# Reading an antibody interface against a WXG100 family target from Amycolatopsis

The target is a WXG100 family type VII secretion target from Amycolatopsis, possibly one domain of the full protein.

Target sequence: MTRRELEFGFAGLVLDRMGSITGELGELLAELETDVEPGLAGWTGAAREEYARAKREWARAAERMPGSLARARAAVEELETSSRA

Starting antibody Fv, with residues numbered sequentially along each chain: VH: EVQLVQSGAEVKKPGSSVKVSCKASGYDFTKYRIHWVRQAPGQSLEWIGYIKAEDGRTDYNQKFKNRATLTVDNPTNTAYMELSSLRSEDTAFYYCVNFRLSKSYWGQGTLVTVSS VL: DIQLTQSPSTLSASVGDRVTITCRASESVSQILINRLTWFQQKPGKAPKLLMYAASLRASGVPSRFSGSGSGTEFTLTISSLQPDDFATYYCQQSRKFRTSFGQGTKVEVK

Predicted structure:
């Protein structure tokens, strides 16, 4: 196994872990909305608004992660192909 | 390592009930839902429902709502699925599953055969 | 409940072919801006194996020839160059609010 093969193998492992973390974040956000928010019915005013803002920020971050990971993996695959040539 | 180990195959007569167990290990049982999914031979996957072990909260596929009962025994990390008023079309493999968006852990399946 | 319809139901293909399977949901499967759309592969006598999650992310150990795309209600699974190990039945699954449902399956078989 060459040094370059080890480097691309490690990059793949890191990207897989980032994907797993993205999945766990998505799971927790779904739990927050499904399990926690119904028990907080009656939130009013500023507290409700601040929660909604934070939730939107978390959701937007989570929304972007799949695309970013796909781009990162494509870039690594391109570098691997170029280094073989 | 997450494992879901189910009880053995069952042969039942129409009109009776079956109770399948699913013993979980390798994770905090109270933290996650256990789903139940069945698959008749040669057919597609069909969701029955889930139970959240922490508080016993359930949700069911409407098709099974009047016949399926999901329970847990937290001291033994075991989930149960009971299906009543069995018919021949209930013949299927029954799976317990821990669905986590990026991962899924399936029990080995329990064949329930309903025949005269 | 959200219904998932896959097409085609059966697909005959040869090794090396590009295969595309479509999954359509009766309503959006997005929750908190995340598409809760998962693809499973199942071979006879075995439990389903997770392939893709969040519509476009590959599960650990899944070959790069598998890719997924789509959002909201329309999704595709693509196998860029079919291999002998890929003859199997494929299911889409949604899990919005943890109420799950499955497509009817797509059997990919030898031409």
């Amino acid at each position: 196994m060459t040094r370059r093969e080890l480097e691309f193998g490690f990059a793949g492992l890191v990207l897989d872990r980032m994907g797993s973390i993205t999945g766990e974040l998505g799971e927790l956000l779904a739990e927050l909305e499904t399990d926690v928010e119904p028990g907080l019915a009656g939130w009013t005013g500023a507290a409700r608004e601040e929660y909604a803002r934070a939730k939107r920020e978390w959701a937007r971050a989570a929304e972007r992660m799949p695309g970013s990971l796909a781009r990162a993996r494509a870039a690594v695959e391109e570098l691997e192909t170029s280094s073989r040539a | 390592e997450v494992q879901l180990v189910q009880s053995g195959a069952e042969v039942k007569k129409p009109g009776s009930s079956v109770k399948v167990s699913c013993k979980a290990s390798g994770y905090d049982f109270t933290k996650y839902r256990i789903h139940w999914v069945r698959q008749a031979p040669g057919q597609s996957l069909e969701w029955i429902g889930y139970i959240k072990a922490e508080d016993g909260r359930t949700d069911y596929n409407q098709k099974f709502k009047n016949r399926a009962t999901l329970t847990v025994d937290n001291p033994t990390n075991t989930a149960y699925m009971e299906l009543s008023s069995l018919r021949s079309e209930d013949t299927a493999f029954y799976y317990c599953v821990n669905f986590r968006l990026s991962k899924s852990y399936w029990g080995q399946g329990t064949l329930v055969t309903v025949s005269s | 409940d959200i219904q998932l319809t896959q097409s085609p139901s059966t697909l005959s293909a040869s090794v090396g072919d590009r295969v595309t399977i479509t999954c359509r949901a009766s309503e959006s499967v997005s929750q908190i801006l995340i598409n809760r759309l998962t693809w499973f592969q199942q071979k006879p006598g075995k439990a389903p194996k997770l392939l893709m999650y969040a519509a476009s992310l590959r599960a650990s150990g899944v070959p790069s020839r598998f890719s997924g795309s789509g959002s909201g209600t329309e999704f595709t699974l693509t196998i860029s160059s079919l291999q002998p190990d890929d003859f199997a039945t494929y299911y889409c699954q949604q899990s919005r609010k943890f109420r799950t449902s499955f497509g009817q399956g797509t059997k990919v078989e030898v031409k």

In this document, structures and binding effects alike are inferred by computation, not observed in experiments.

## Heavy-chain A53P and K103Y with light-chain I32A

What happens when the starting design takes heavy-chain A53P in CDR-H2, heavy-chain K103Y in CDR-H3 and light-chain I32A in CDR-L1 together? The trio ranks better than the start, so all three mutations enter the template. Light-chain Ile32 lies against the target's Leu29, Glu33 and Ala59; Ala32 keeps only Leu29, while its backbone hydrogen-bonds to Glu33. Heavy-chain residue 53 has no steady target contact before or after, and residue 103 swaps a faint touch on Ser20 for one on Glu24. Nearby, heavy-chain Arg100 gains a salt bridge with Glu24 and contact with Glu27. Opposite charges plausibly help there, but the trio cannot be divided into separate credits.

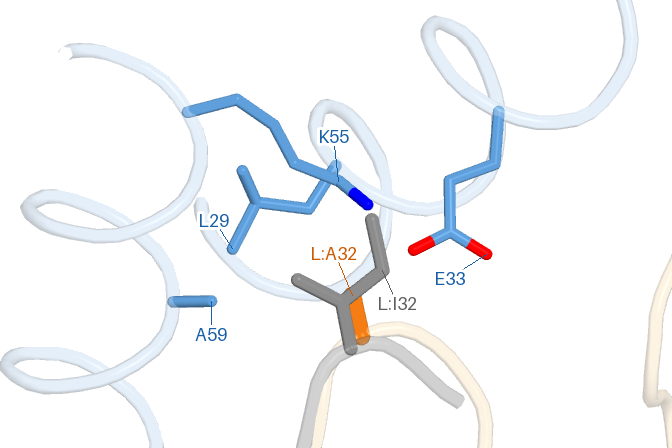
Light-chain I32A, with the old side chain in gray, the new one in orange and target residues Leu29, Glu33, Lys55 and Ala59 in blue. Throughout, dashed lines are the polar contacts of just the one model drawn; the description keeps to bonds found in a majority of the models.

## Light-chain F98R

Can a long, positively charged side chain replace the aromatic ring at light-chain position 98, in CDR-L3? F98R is predicted to diminish binding by a large margin, and the template keeps Phe98. That Phe rests against the target's Ala30, Glu31 and Thr34. The model finds no reliable placement for Arg98, even with acidic Glu31 close by. A likely reason is that a charged chain is a poor substitute for a greasy aromatic ring at this surface.

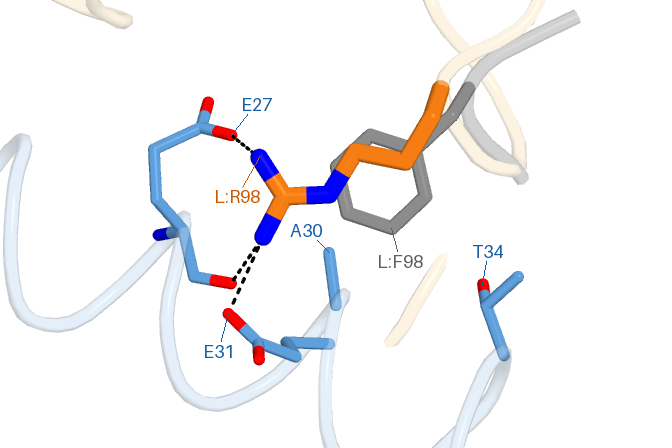
Light-chain F98R, with target residues Glu27, Ala30, Glu31 and Thr34.

## Heavy-chain R100H with light-chain I34T and L57T

Now three contact residues shrink or change character at once: heavy-chain R100H in CDR-H3, light-chain I34T in CDR-L1 and light-chain L57T in CDR-L2. Does the template improve? No, the combination ranks worse and is not carried forward. Arg100 forms salt bridges with the target's Glu24, Glu27 and Glu31; His100 retains a hydrogen bond to Glu24 and contacts with Gly23, Glu24 and Glu27. Thr34 loses Ile34's contact with Ala62, and Thr57 only grazes Pro66, where Leu57 covers both Pro66 and Leu69. Weaker charge pairing and less greasy surface would both fit the result, but their shares are unknown.

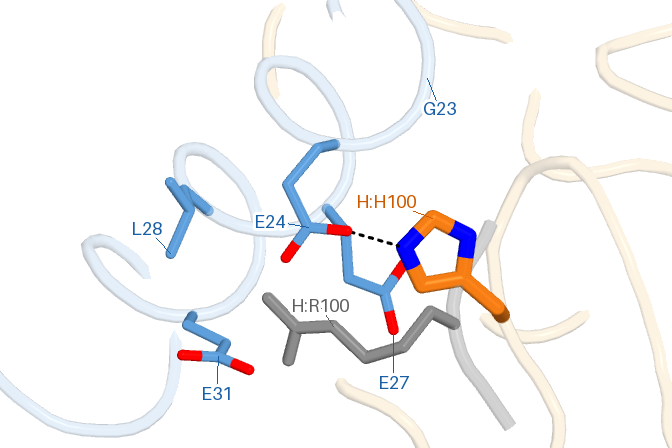
Heavy-chain R100H, with target residues Gly23, Glu24, Glu27, Leu28 and Glu31.

## Heavy-chain F99W and R100Y with light-chain S56F

Could more aromatic surface make up for a lost charge? The step pairs heavy-chain F99W and R100Y, both in CDR-H3, with light-chain S56F in CDR-L2. Computed binding goes down, and the template stands. Trp99 touches Glu27 as faintly as Phe99 does. Tyr100 lies against Glu24 and Glu27 but has none of Arg100's three salt bridges. Phe56 does gain ground, reaching the target's Pro66, Gly67 and Ala70. The missing positive charge is a reasonable suspect, though the mutations are not separated.

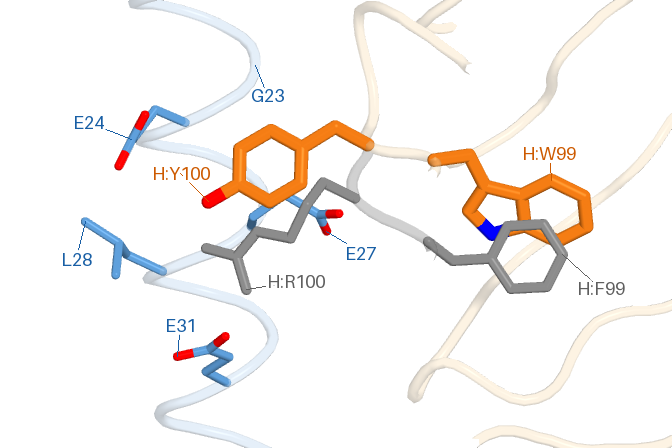
Heavy-chain R100Y and F99W, with target residues Gly23, Glu24, Glu27, Leu28 and Glu31.

## Heavy-chain K52L and F99L with light-chain F98A

What if charge and aromatic bulk are trimmed together, through heavy-chain K52L in CDR-H2, heavy-chain F99L in CDR-H3 and light-chain F98A in CDR-L3? The set is computed to be strongly unfavorable, and none of it is kept. Lys52 forms a salt bridge with the target's Asp35, while Leu52 has no steady partner. Leu99 loses a faint touch on Glu27, and Ala98 loses Phe98's contacts with Ala30, Glu31 and Thr34. Heavy-chain Arg33 also drops its salt bridge with Asp35. Leu cannot pair with an acid and Ala offers little surface, so either change may contribute.

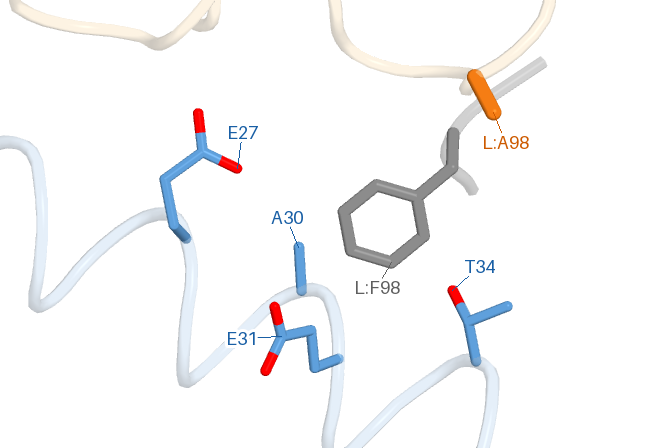
Light-chain F98A, with target residues Glu27, Ala30, Glu31 and Thr34.

## Heavy-chain R33M with light-chain L33Y and R58H

Both chains have a residue 33 in their first CDR. How does the template respond to heavy-chain R33M, light-chain L33Y and, in CDR-L2, light-chain R58H? It ranks better without them. Heavy-chain Arg33 forms a salt bridge with the target's Asp35, and Met33 finds no steady contact. Light-chain Tyr33 stays against Ala59 and Glu63 but leaves Arg60. His58 settles against the target's Arg73, a residue whose like charge sits close to Arg58. Easing that repulsion does not rescue the set; losing the charge pair at Asp35 may weigh more.

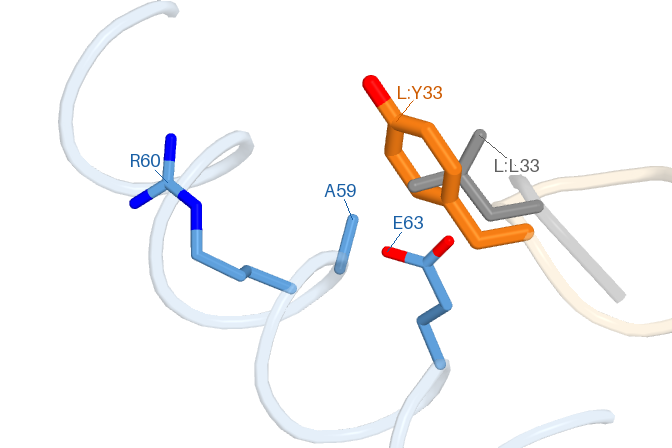
Light-chain L33Y, with target residues Ala59, Arg60 and Glu63.

## Heavy-chain R57T with light-chain S60A and F98D

Is a negative charge tolerated at light-chain position 98 when F98D arrives with heavy-chain R57T and light-chain S60A, both in second CDRs? The combination ranks far worse, leaving the template as it was. Before the change, Arg57 forms a salt bridge with the target's Asp35, Ser60 lightly touches Asp16, and Phe98 lies against Ala30, Glu31 and Thr34. None of the three replacements is placed reliably, so the new contacts cannot be read. On charge alone, Asp98 would sit poorly near Glu31, and Thr57 cannot pair with Asp35.

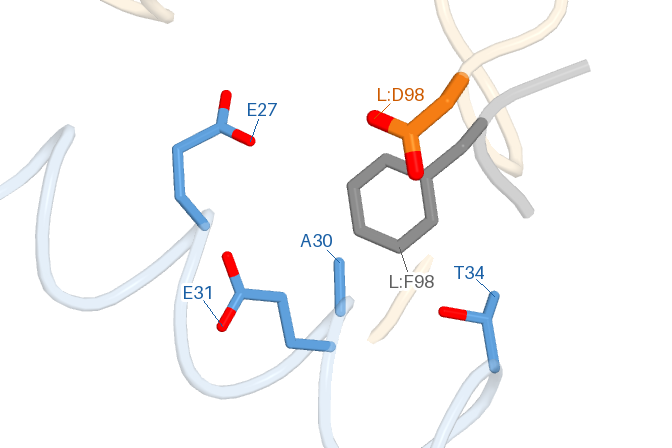
Light-chain F98D, with target residues Glu27, Ala30, Glu31 and Thr34.

## Heavy-chain R33N

Does heavy-chain position 33, in CDR-H1, need its charge, or will a small polar side chain do? Alone, R33N is predicted to diminish binding, so Arg33 remains. Arg33 forms a salt bridge with the target's Asp35; Asn33 has no steady target contact. Asn is polar but neutral and shorter, which plausibly explains the loss.

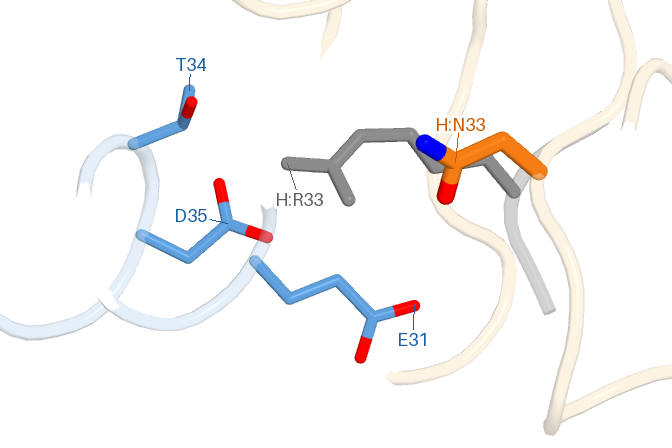
Heavy-chain R33N, with target residues Glu31, Thr34 and Asp35.

## Heavy-chain L101F

Would a larger greasy side chain at heavy-chain position 101, in CDR-H3, cover more of the target? L101F by itself ranks far worse, and Leu101 stays. Leu101 lies against the target's Gly23 and Gly26, while its backbone hydrogen-bonds to Glu27. Phe101 touches Gly23 and Glu27, but the Gly26 contact and the backbone bond disappear. Next to it, Arg100 loses its salt bridges with Glu27 and Glu31. The extra bulk probably disturbs how the loop sits.

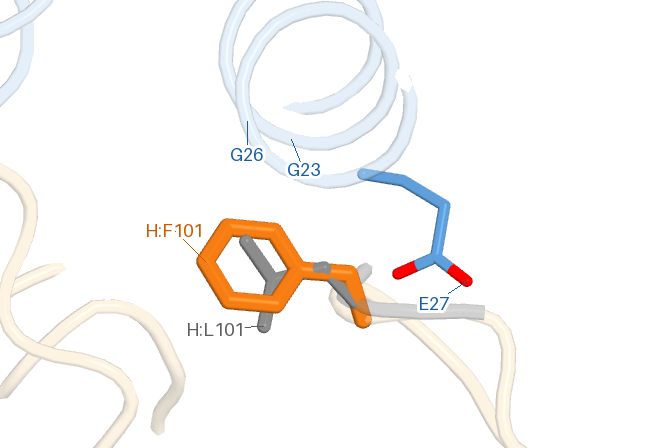
Heavy-chain L101F, with target residues Gly23, Gly26 and Glu27.

## Heavy-chain Y103L

Heavy-chain Tyr103, in CDR-H3, has only a slight touch on the target's Glu24. Does it matter if Y103L removes it? It does: computed binding goes down, and Tyr103 is retained. Leu103 has no steady target contact, and Arg100 loses its salt bridges with Glu24 and Glu27. Tyr103 may therefore matter mostly through its neighbor, though the contacts do not show how.

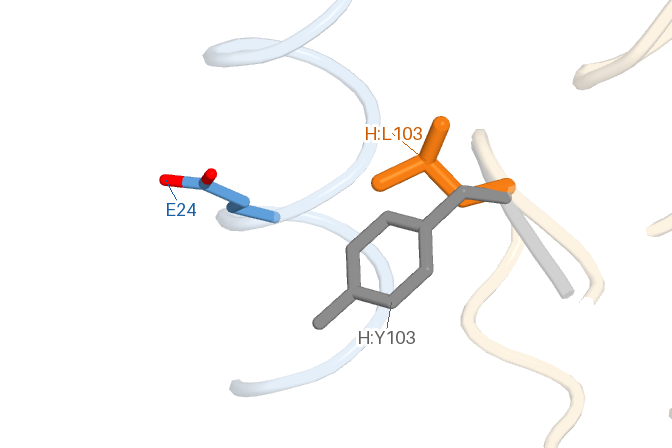
Heavy-chain Y103L, with target residue Glu24.

## Heavy-chain F99N with light-chain I34H and F98H

Can His, which is both aromatic and polar, serve at two light-chain positions? The step joins I34H in CDR-L1 and F98H in CDR-L3 to heavy-chain F99N in CDR-H3. The trio is computed to be unfavorable and is set aside. His34 touches more of the target than Ile34 does, adding Gly26 and Pro66 to Ala62. His98, however, keeps only Thr34 of Phe98's three contacts, and Asn99 loses the faint touch on Glu27. A smaller, more polar ring at 98 may cover this patch less well, but the trio shares the result.

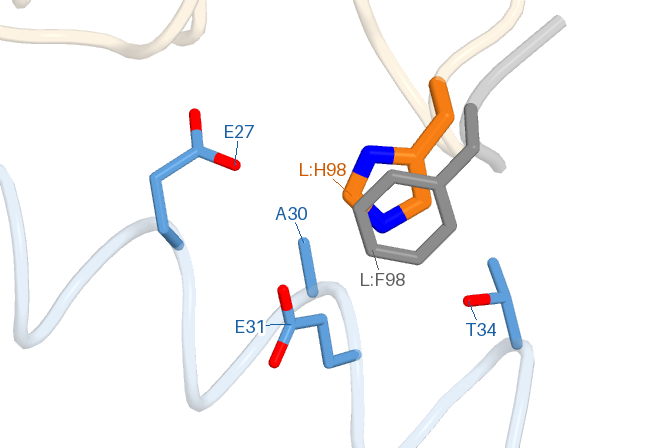
Light-chain F98H, with target residues Glu27, Ala30, Glu31 and Thr34.

## Heavy-chain R100Y with light-chain L33Y and F98I

Is greasy bulk enough at light-chain position 98 if the ring goes? Here F98I in CDR-L3 accompanies light-chain L33Y in CDR-L1 and heavy-chain R100Y in CDR-H3. The predicted drop is large, and the template does not change. None of the new side chains has a trustworthy placement, so only the old contacts are informative: Arg100 with Glu24, Glu27 and Glu31; Leu33 with Ala59, Arg60 and Glu63; Phe98 with Ala30, Glu31 and Thr34. Tyr100 lacks the positive charge suited to those acids, which may be part of the cause.

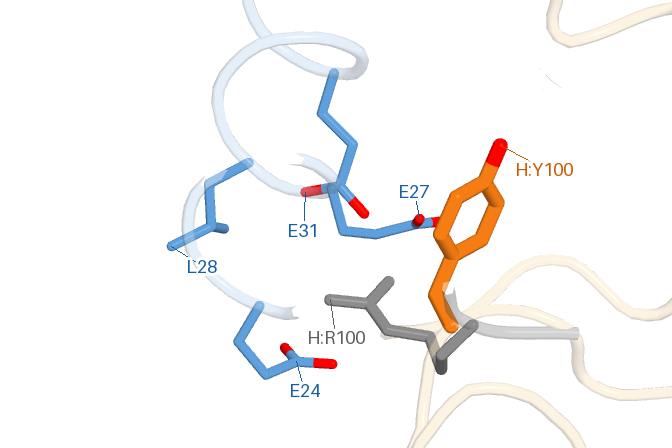
Heavy-chain R100Y laid onto the earlier design's pose, with target residues Glu24, Glu27, Leu28 and Glu31.

## Heavy-chain K52R and R100Q with light-chain A32L

What follows from keeping the charge at one heavy-chain position, with K52R in CDR-H2, while removing it at another, with R100Q in CDR-H3, and enlarging light-chain CDR-L1 with A32L? The result ranks worse, so Lys52, Arg100 and Ala32 remain. Arg52 preserves the salt bridge with the target's Asp35. Gln100 still lies against Glu27 but has no salt bridges. Leu32 adds Glu33 and Lys55 to Ala32's contact with Leu29. More contact at 32 does not offset the rest, and neutral Gln among acids is a plausible weakness.

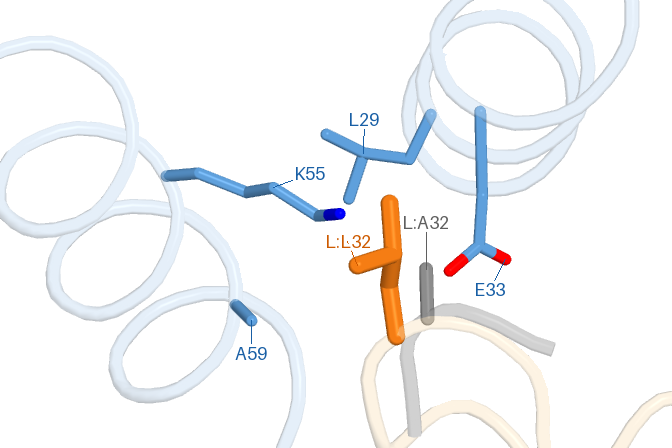
Light-chain A32L, with target residues Leu29, Glu33, Lys55 and Ala59.

## Light-chain L33G

What if light-chain position 33, in CDR-L1, gives up its side chain altogether? L33G, tested alone, is predicted to boost binding, and Gly33 joins the template. Leu33 lies against the target's Ala59, Arg60 and Glu63, whereas Gly33 makes only slight touches on Ala59, Ala62 and Glu63. Its neighbors gain instead: Ile34 and Ala54 reach Pro66, and the side chain of Arg36 hydrogen-bonds to the backbone of Gly26. Removing bulk probably lets the light chain settle closer.

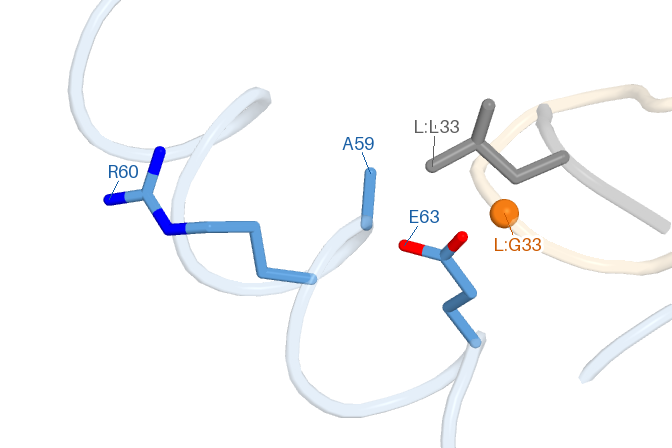
Light-chain L33G, with target residues Ala59, Arg60 and Glu63.

## Light-chain A32F, G33L and I34G

Does refilling CDR-L1 at positions 32 and 33 while emptying position 34 suit the target? A32F, G33L and I34G together rank far worse, and the template is untouched. Phe32 reaches Leu29, Glu33, Lys55, Trp58 and Ala59, and Leu33 meets Thr22, Gly26, Ala62, Met65 and Pro66. Yet Gly34 gives up Ile34's hold on Ala62 and Pro66, and Arg36 loses its bond to the Gly26 backbone. Many new contacts evidently do not guarantee a better prediction; crowding is one possible reason.

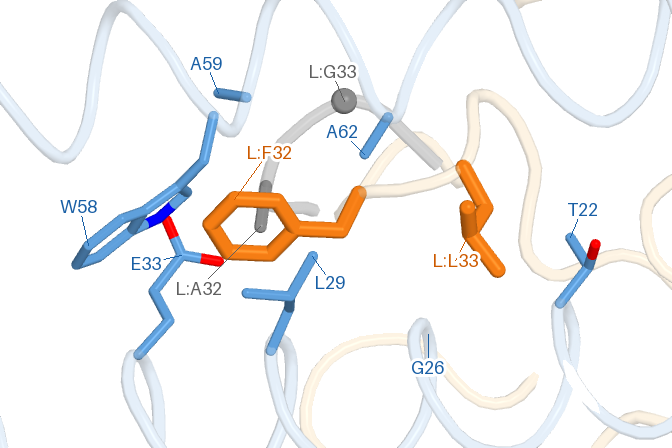
Light-chain A32F and G33L, with target residues Thr22, Gly26, Leu29, Glu33, Trp58, Ala59 and Ala62.

## Light-chain L57Y

Would a larger, aromatic side chain improve light-chain position 57, in CDR-L2? Alone, L57Y sends computed binding sharply down, and Leu57 stays. Leu57 lies against the target's Thr22, Pro66, Leu69 and Ala70; Tyr57 keeps Pro66 and Ala70, adds Gly67, and loses the other two. Light-chain Tyr53 also loses contact with Gly19 and its side chain's bond to the Ser20 backbone. Tyr is probably too bulky and polar for this greasy spot.

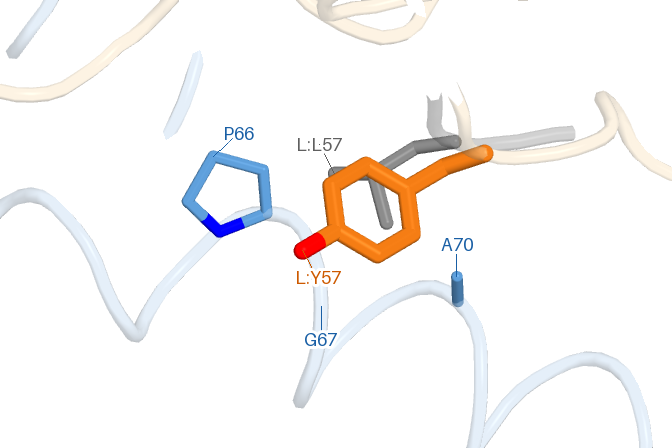
Light-chain L57Y, with the old binder laid onto the new pose and target residues Pro66, Gly67 and Ala70.

## The design that ranks highest

The best design carries heavy-chain A53P and K103Y with light-chain I32A and L33G, and it ranks far better than the start.

Final design: VH: EVQLVQSGAEVKKPGSSVKVSCKASGYDFTKYRIHWVRQAPGQSLEWIGYIKPEDGRTDYNQKFKNRATLTVDNPTNTAYMELSSLRSEDTAFYYCVNFRLSYSYWGQGTLVTVSS VL: DIQLTQSPSTLSASVGDRVTITCRASESVSQAGINRLTWFQQKPGKAPKLLMYAASLRASGVPSRFSGSGSGTEFTLTISSLQPDDFATYYCQQSRKFRTSFGQGTKVEVK

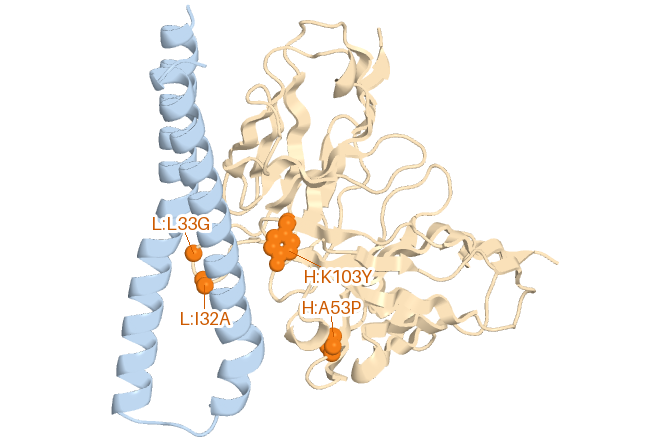
The whole final complex, with the target in pale blue, the binder in pale orange and the side chains that differ from the start as orange spheres.

## What this target wants from a binder

The predictions favor positive charge where the heavy chain meets the target's acids. Arg33, Lys52 and Arg57 all pair with Asp35. Position 33 has the clearest support, since R33N alone ranks worse; neutral replacements at 52 and 57 fail only in company. Arg100 faces Glu24, Glu27 and Glu31, and His, Tyr and Gln there all appear in losing sets, though never alone. Beside it, Leu101 and Tyr103 are each favored over the one substitute tried, Phe and Leu respectively.

On the light chain, Phe98 suits the patch of Ala30, Glu31 and Thr34. Arg fails there alone, and Ala, Asp, His and Ile fail in combinations. Leu57 fits the greasy surface around Pro66 and Leu69: Tyr is clearly disfavored, and Thr falls short in a set. Ile34 looks useful, but its replacements were never isolated.

At light-chain position 33, small is better: Gly outranks Leu on its own. Ala32 belongs to the best design, but its own effect is unproven. What the predictions advise against is losing positive charge near the acids, putting charge in place of Phe98, and adding bulk simply to gain contacts.